The target is a helix-turn-helix type 11 domain-containing protein from Thermoprotei.

Target sequence: MSERKTAKEIILEVLKKEKRPLSPKEIQKITGLNYNTIRGRLQDLKKAGLVVRTEKGWLYKEYAK

Starting antibody Fv, with heavy (H:) and light (L:) chains each numbered sequentially: VH: QVQLVESGGGVVQPGGSLRLSCAASGFTFSTEHMHWVRQVPGKGLEWVAIIGYDSRYKYYADSVQGRFTISRDNSKKTLFLRMNSLRAEDTAVYYCAKPDPEGYGFHYWGQGTLVTVSS VL: DIQMTQSPSTLSASVGDRVTITCRASQGISNNLAWYQQKPGKAPKLLIYKASTLQSGVPSRFSGSGSGTEFTLTITSLQPEDFATYYCQQDDDLWTFGQGTKVEIK

Computed backbone of the complex, before any changes:
């Protein structure tokens, strides 16, 4: 059975696939999720150790060496 | 003015297939995310699918995942929903919807097209 | 997923009445809530987004309030054209609608 995706999982998928830092506005433009949701989920993903904030935007942790 | 016009609804047997279309005008279609939302007659609304402006990202409600495919043709300003393996619970009026540019609510809706799945 | 529960299911009121409809989310959704009006045979019409922001062209007798898990839509002086079904919708985690509240004119 296919797994239901949440907004948090969609944002992580986009960061993994785009392979570059993205701002919240860029993530909104890509996903169509609302801006408040994106900002909240990025903080959740940061707390989970899956993303980092850089000067150029948010990045999947594995790309941030 | 923004206009969305759905077509392609009809009566189909369980297990059948149908393709819905949504003709868009009055806005720059190629820069907007598009959605399908459905409503069972006399009941509530259910979000069905979203497609990104460039077709790179598509997401579906659990109830239709693996059976429905959202697509678009930006040159023809048209949104599509291909529905396979149709079930009785897919009987609904199907709307295409244009979101607010920042993703806060569905600003424009078409008039809907009725899909009836019955034996 | 996030479930939205509206109350009441049906509400009878007279022209001029103040009408209040409530919507409860199964988890906190911040202010990520919209309200829609739907008349028979028509598509839904967006009234309010971000819980309390009135959509352009919507009469000022409509207002929204709430945050977190409880939200209200208020019509301060019901008009004959306000006979309709009203839906709330969360946009905090994808999109989920309430089951609707039918407002009937007495």
């Amino acid at each position: 059975m296919s797994e239901r995706k949440t907004a948090k999982e969609i944002i992580l998928e986009v960061l993994k696939k785009e392979k570059r830092p993205l701002s919240p506005k860029e993530i909104q433009k890509i996903t169509g999720l609302n801006y408040n949701t994106i900002r909240g989920r990025l903080q959740d993903l940061k707390k989970a150790g899956l993303v980092v904030r850089t000067e150029k935007g948010w990045l999947y942790k594995e790309y941030a060496k | 003015q923004v206009q969305l016009v759905e077509s392609g609804g009809g009566v189909v047997q369980p297990g059948g297939s149908l393709r819905l279309s949504c003709a868009a005008s009055g806005f720059t279609f190629s820069t907007e995310h598009m959605h399908w939302v459905r409503q069972v007659p006399g009941k509530g609304l259910e979000w069905v699918a979203i497609i990104g402006y460039d077709s790179r990202y598509k997401y579906y409600a659990d109830s239709v995942q693996g059976r429905f495919t959202i697509s678009r043709d930006n040159s023809k300003k048209t949104l599509f929903l291909r529905m396979n393996s149709l079930r009785a619970e897919d009987t609904a009026v199907y709307y295409c919807a244009k979101p607010d540019p920042e993703g806060y609510g569905f600003h424009y809706w078409g008039q809907g097209t009725l899909v009836t799945v019955s034996s | 997923d996030i479930q939205m529960t509206q109350s009441p299911s049906t509400l009878s009121a007279s022209v001029g009445d103040r009408v209040t409809i409530t919507c409860r989310a199964s988890q906190g959704i911040s202010n990520n809530l919209a309200w829609y009006q739907q008349k028979p045979g028509k598509a839904p019409k967006l009234l309010i987004y971000k819980a309390s922001t009135l959509q352009s062209g919507v009469p000022s007798r409509f207002s929204g309030s709430g945050s977190g898990t409880e939200f209200t839509l208020t019509i301060t002086s019901l008009q004959p054209e306000d006979f309709a079904t009203y839906y709330c919708q969360q946009d905090d985690d994808l999109w989920t609608f309430g089951q609707g509240t039918k407002v009937e004119i007495k």

All structures and effects on binding here are a prediction model's estimates, presumably reasonable but never measured.

Round 1 tries H:Y59N/L:N32E, and the predicted effect is strongly negative. In CDR-H2, H:Tyr59 lies against the target's Lys5, Ile10 and Glu13 and hydrogen-bonds to Glu13, whereas asparagine only grazes Ile10. Nearby H:Tyr57 also loses its bond to target Glu18. The new L:Glu32 bonds to target Asn34 and Asn36, but either mutation could be behind the setback.

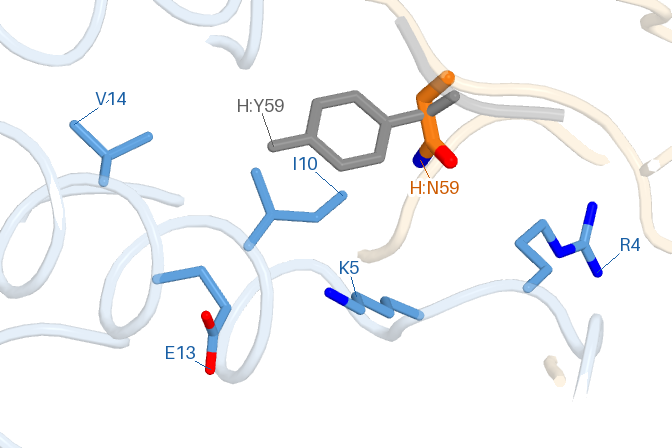
H:Y59N near target Lys5, Ile10 and Glu13, with the old side chain gray, the new one orange and target residues blue. Here and below, any dashes link polar atoms that lie close in one sampled model; a bond that most other predictions lack is treated as absent in the text.

Round 2 makes L:D91S in CDR-L3, with a positive predicted effect. Like the aspartate, serine hydrogen-bonds to target Asn34 through its side chain and to Thr37 through its backbone. In CDR-L1, L:Ser30 and L:Asn32 gain bonds to target Asn36, while H:Tyr104 loses its bonds there. This polar, uncharged patch may prefer a neutral partner to a carboxylate, which is costly to strip of water. The serine variant becomes the running best.

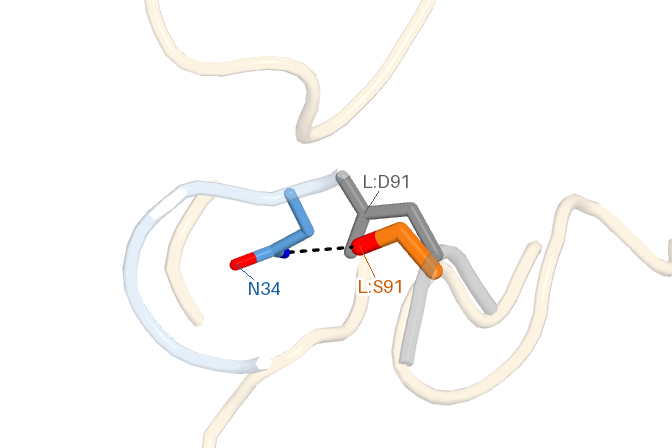
L:D91S beside target Asn34.

In round 3, H:Y53R/L:D92N has a neutral predicted effect and is not kept. Arginine gives up most of the contact that H:Tyr53 makes with target Lys29. L:Asn92 retains the backbone bond to target Thr37 but lacks the charge for the salt bridge to Arg41. Neither loss appears decisive, though new contacts from H:His33 to target Ile30 and Thr31 may compensate.

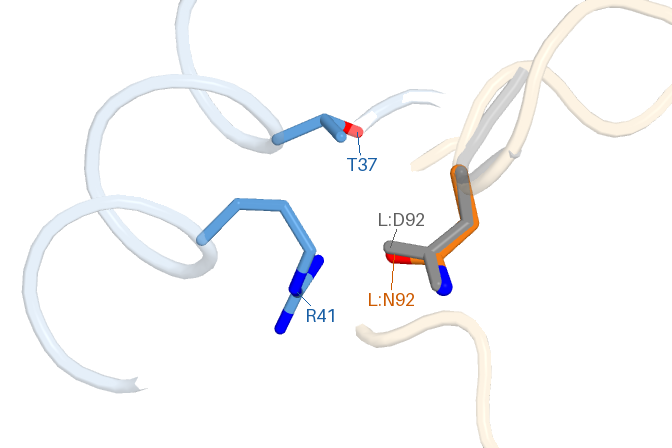
L:D92N with target Thr37 and Arg41.

Round 4 introduces H:T31E, and the predicted effect is negligible. This CDR-H1 threonine has no consistent contact with the target, and glutamate only brushes target Lys29. The charges are complementary, but no salt bridge forms, and the running best stays as it is.

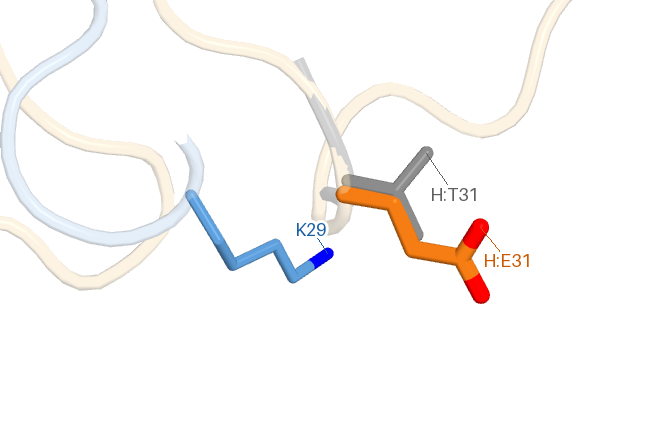
H:T31E near target Lys29.

For H:E102A, in round 5, the predicted effect is neutral. H:Glu102 in CDR-H3 holds target Tyr35 through a hydrogen bond between the two backbones, which alanine also makes. The acidic side chain therefore seems dispensable, but removing it brings no gain, and glutamate stays.

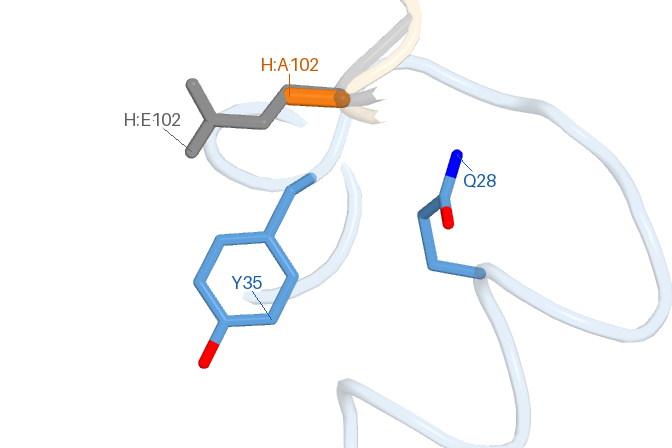
H:E102A with target Gln28 and Tyr35.

Round 6 combines H:H33P/L:S91N, and the predicted effect is positive. H:His33 hydrogen-bonds to the target backbone at Lys29 and Gly32, where a helix ends in a loop. Proline cannot donate such bonds and instead rests against those residues, while H:Tyr53 gains a backbone-to-backbone bond with Lys29 and contact with Ile30. The compact ring may let the heavy chain settle around the helix end.

On the light chain, L:Asn91 bonds to target Asn34 through both backbone and side chain, remaining a neutral polar partner, though the serine's backbone bond to Thr37 goes. The gain cannot be assigned to either mutation alone, and both enter the running best.

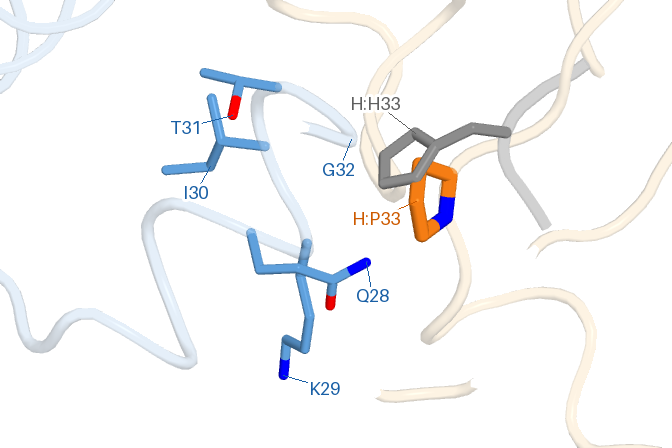
H:H33P beside the target stretch from Gln28 to Gly32.

Round 7 tests H:G103K/L:N32S, whose predicted effect is negative. H:Gly103 only skims the target, whereas lysine leans on target Gln28. Shortening L:Asn32 to serine moves its hydrogen bond from target Asn36 to Asn34. Meanwhile target Lys29 loses its contact with H:Pro33 and its backbone bond to H:Tyr53, suggesting that the pair disturbs the fit at the helix end.

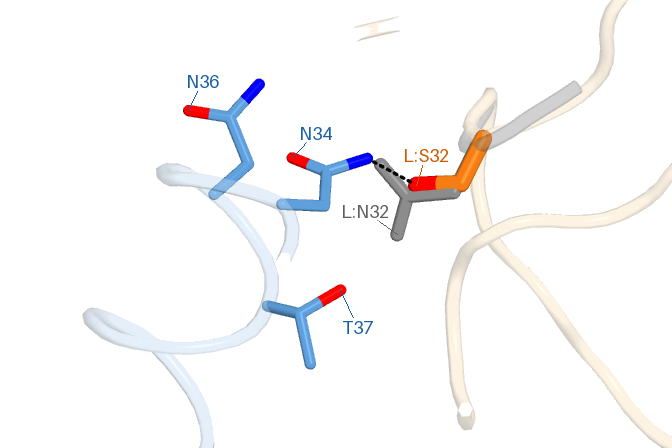
L:N32S with target Asn34, Asn36 and Thr37.

Round 8 brings L:D93L/L:L94I and a large negative predicted effect. L:Asp93 forms a salt bridge with target Arg4 and a hydrogen bond to the backbone of Ala7. Leucine sits against Thr6 and Ala7 but can make neither interaction. Next door, isoleucine has only a faint contact with Arg4, which L:Leu94 lies against, and H:Tyr57 loses its bond to target Glu18. Loss of the aspartate's polar anchoring is a plausible cause, although the mutations are not separated.

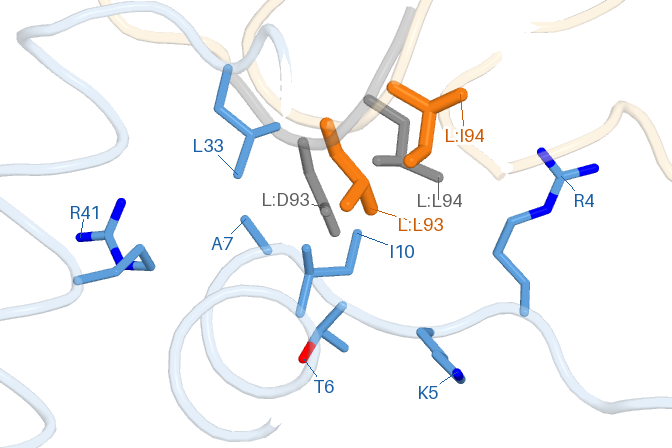
L:D93L/L:L94I among target Arg4, Thr6, Ala7 and Ile10.

With H:G52D/L:D93Q in round 9, the predicted effect is negative. Glutamine still bonds to the target backbone, at Lys5 and Ala7, but forfeits the salt bridge to Arg4. H:Asp52 puts a charge against hydrophobic target Ile30, and H:Tyr53 loses both its contact there and its backbone bond to Lys29. Crowding in CDR-H2, the missing charge in CDR-L3, or both may be responsible.

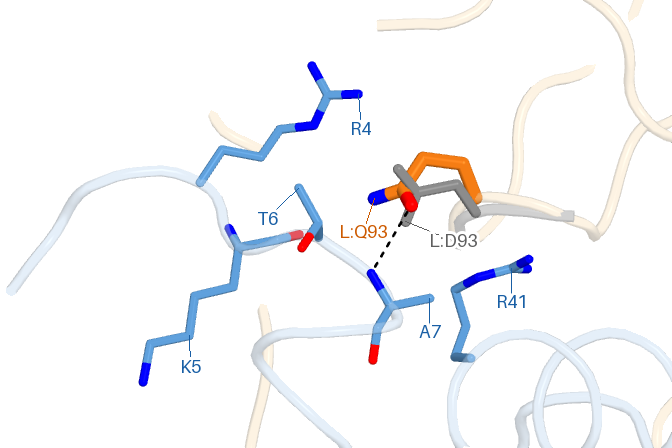
L:D93Q with target Arg4, Lys5, Thr6 and Ala7.

Round 10 makes the single mutation L:N91G, and its predicted effect is strongly negative. Glycine offers backbone bonds to target Asn34 and Thr37, but the side-chain bond to Asn34 disappears. Heavy-chain contacts with target Lys29 and Tyr35 are lost too. Aspartate, serine and asparagine all supply that side-chain bond, so it probably helps position the binder, and glycine may also leave the loop too flexible.

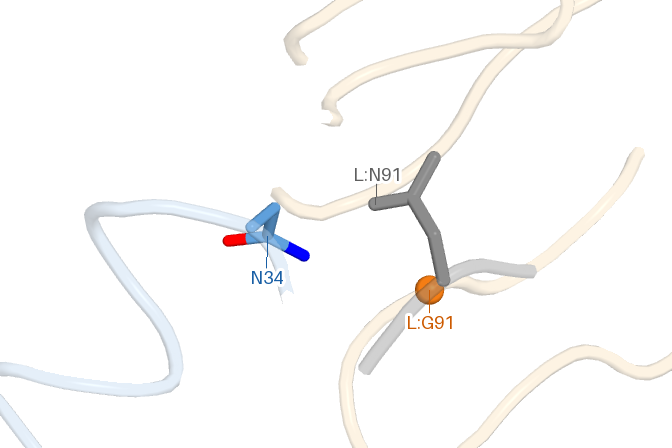
L:N91G beside target Asn34.

In round 11, H:Y57A/H:E102T gives a negative predicted effect. H:Tyr57 spreads over target Val14, Lys17, Glu18 and Ile30 and hydrogen-bonds to Glu18, while alanine reaches only Ile30. H:Thr102 still touches target Tyr35 but lacks the backbone bond. Since that position tolerates alanine in round 5, the missing aromatic ring is the likelier cause, though threonine may contribute.

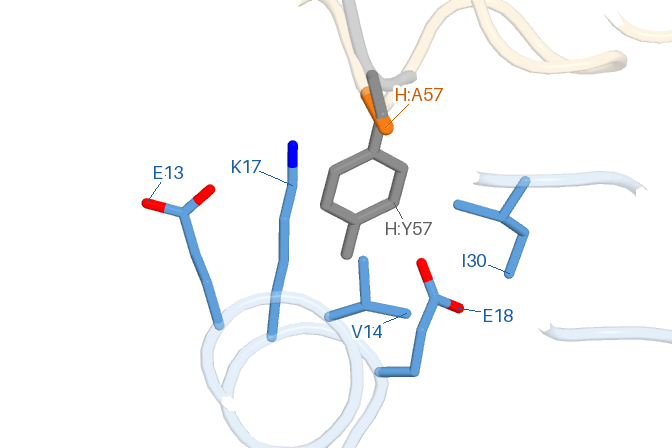
H:Y57A with target Val14, Lys17, Glu18 and Ile30.

Round 12 tries H:D100E, with essentially no predicted effect. The aspartate makes only glancing contact with target Gln28, and the longer glutamate finds no lasting partner. The running best remains the design from round 6.

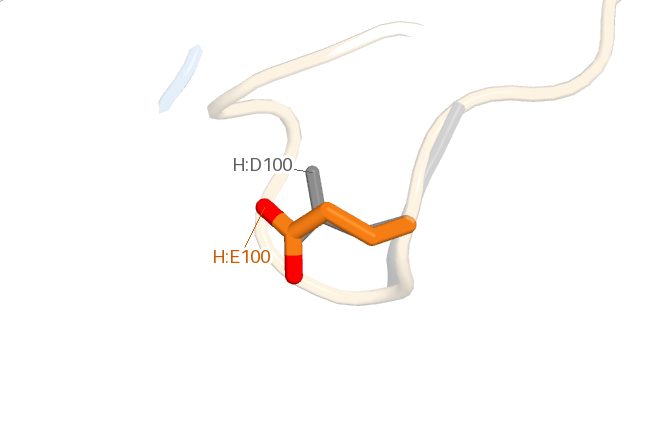
H:D100E, with no target residue near enough to be drawn.

Round 13 introduces H:G52F, for which the predicted effect is negative and large. Where glycine sits lightly beside target Lys29 and Ile30, phenylalanine presses on Val14, Ile30 and Thr31. Despite this added hydrophobic contact, H:Pro33 comes away from Lys29, H:Ile50 leaves Gly32, and H:Tyr53 loses its backbone bond to Lys29. That bond also goes in round 9, so the site probably lacks room for either side chain without a shift in the pose.

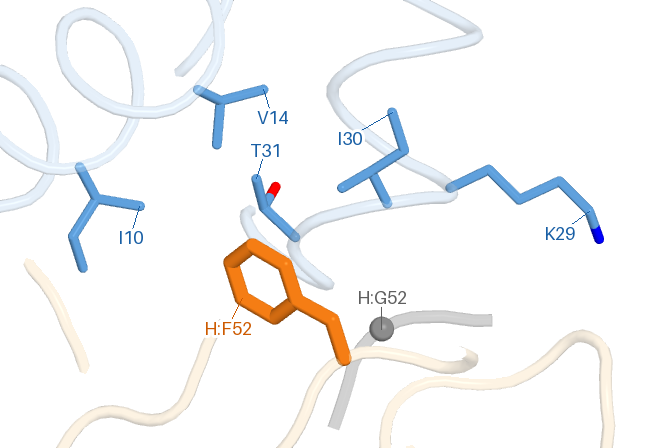
H:G52F among target Val14, Lys29, Ile30 and Thr31.

Round 14 pairs H:Y57F/H:Y59N, and the predicted effect is neutral, so both tyrosines stay. The hydrogen bonds to target Glu18 and Glu13 vanish, but phenylalanine covers Ile10, Val14, Ile30 and Thr31, and H:Arg56 gains a backbone bond to Lys17. The ring of H:Tyr57 thus seems to matter more than its hydroxyl. Because H:Y59N is tolerated here, the loss in round 1 may owe more to L:N32E, or the different surroundings may now compensate for the missing tyrosine.

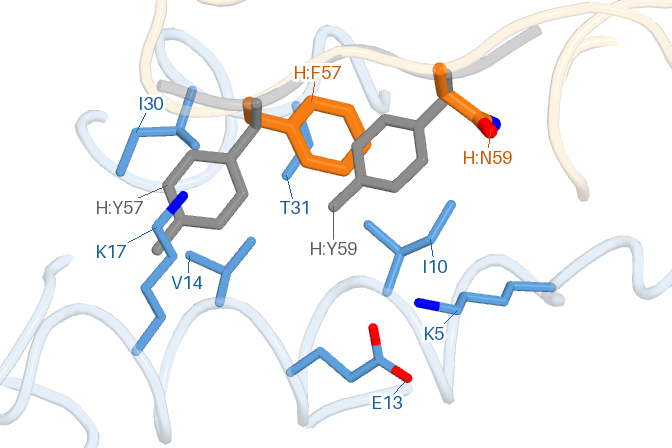
H:Y57F/H:Y59N with target Ile10, Glu13, Val14, Lys17, Ile30 and Thr31.

In round 15, H:E102S/H:G103S has a negative predicted effect. Neither serine keeps a stable contact with the target, so the backbone bond to target Tyr35 is gone. Adjacent H:Tyr104 loses its contact with target Asn34 and its bonds to Asn36. Both rounds that replace H:Gly103 fare worse, which suggests that glycine permits the shape CDR-H3 needs, although neither changes it alone.

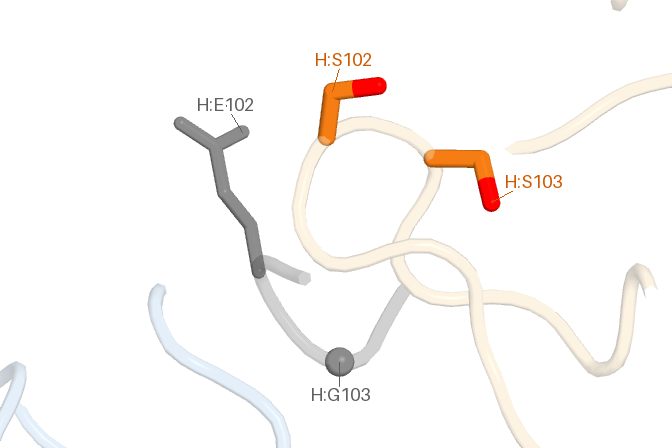
H:E102S/H:G103S, with the old binder overlaid on the new pose and no target residue near enough to be drawn.

The best design overall comes from round 6. It differs from the start by H:H33P/L:D91N, a change with a large positive predicted effect, and its interface is modelled with confidence.

Final sequence: VH: QVQLVESGGGVVQPGGSLRLSCAASGFTFSTEPMHWVRQVPGKGLEWVAIIGYDSRYKYYADSVQGRFTISRDNSKKTLFLRMNSLRAEDTAVYYCAKPDPEGYGFHYWGQGTLVTVSS VL: DIQMTQSPSTLSASVGDRVTITCRASQGISNNLAWYQQKPGKAPKLLIYKASTLQSGVPSRFSGSGSGTEFTLTITSLQPEDFATYYCQQNDDLWTFGQGTKVEIK

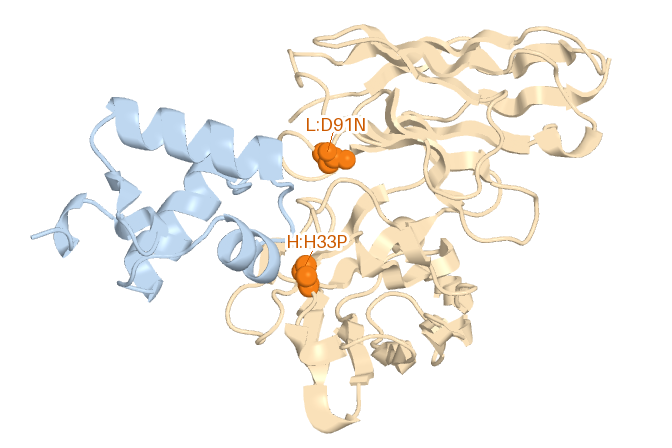
The whole final complex, with the target pale blue, the binder pale orange and the side chains that differ from the start as orange spheres.

The predictions favor a binder that fits closely around the target's helix end and loop, from Lys29 to Asn34. The clearest preference is for a neutral hydrogen-bonding side chain facing Asn34, as L:Asn91 provides. The best arrangement combines this with compact H:Pro33 and H:Gly52, which appear to let the backbone of H:Tyr53 reach Lys29. Around this core, the predictions favor an aromatic ring at H:57 over target Val14 and Ile30, aspartate at L:93 for target Arg4 and the Ala7 backbone, and a CDR-H3 shape that brings its backbone to Tyr35 and H:Tyr104 to Asn36. These outer preferences rest mainly on paired mutations.

They most clearly disfavor glycine at L:91 and bulk at H:52. With less certainty, they also argue against replacing L:Asp93, L:Asn32 or H:Gly103, or removing the ring at H:57. Glutamate at the peripheral positions H:31 and H:100 offers no predicted gain.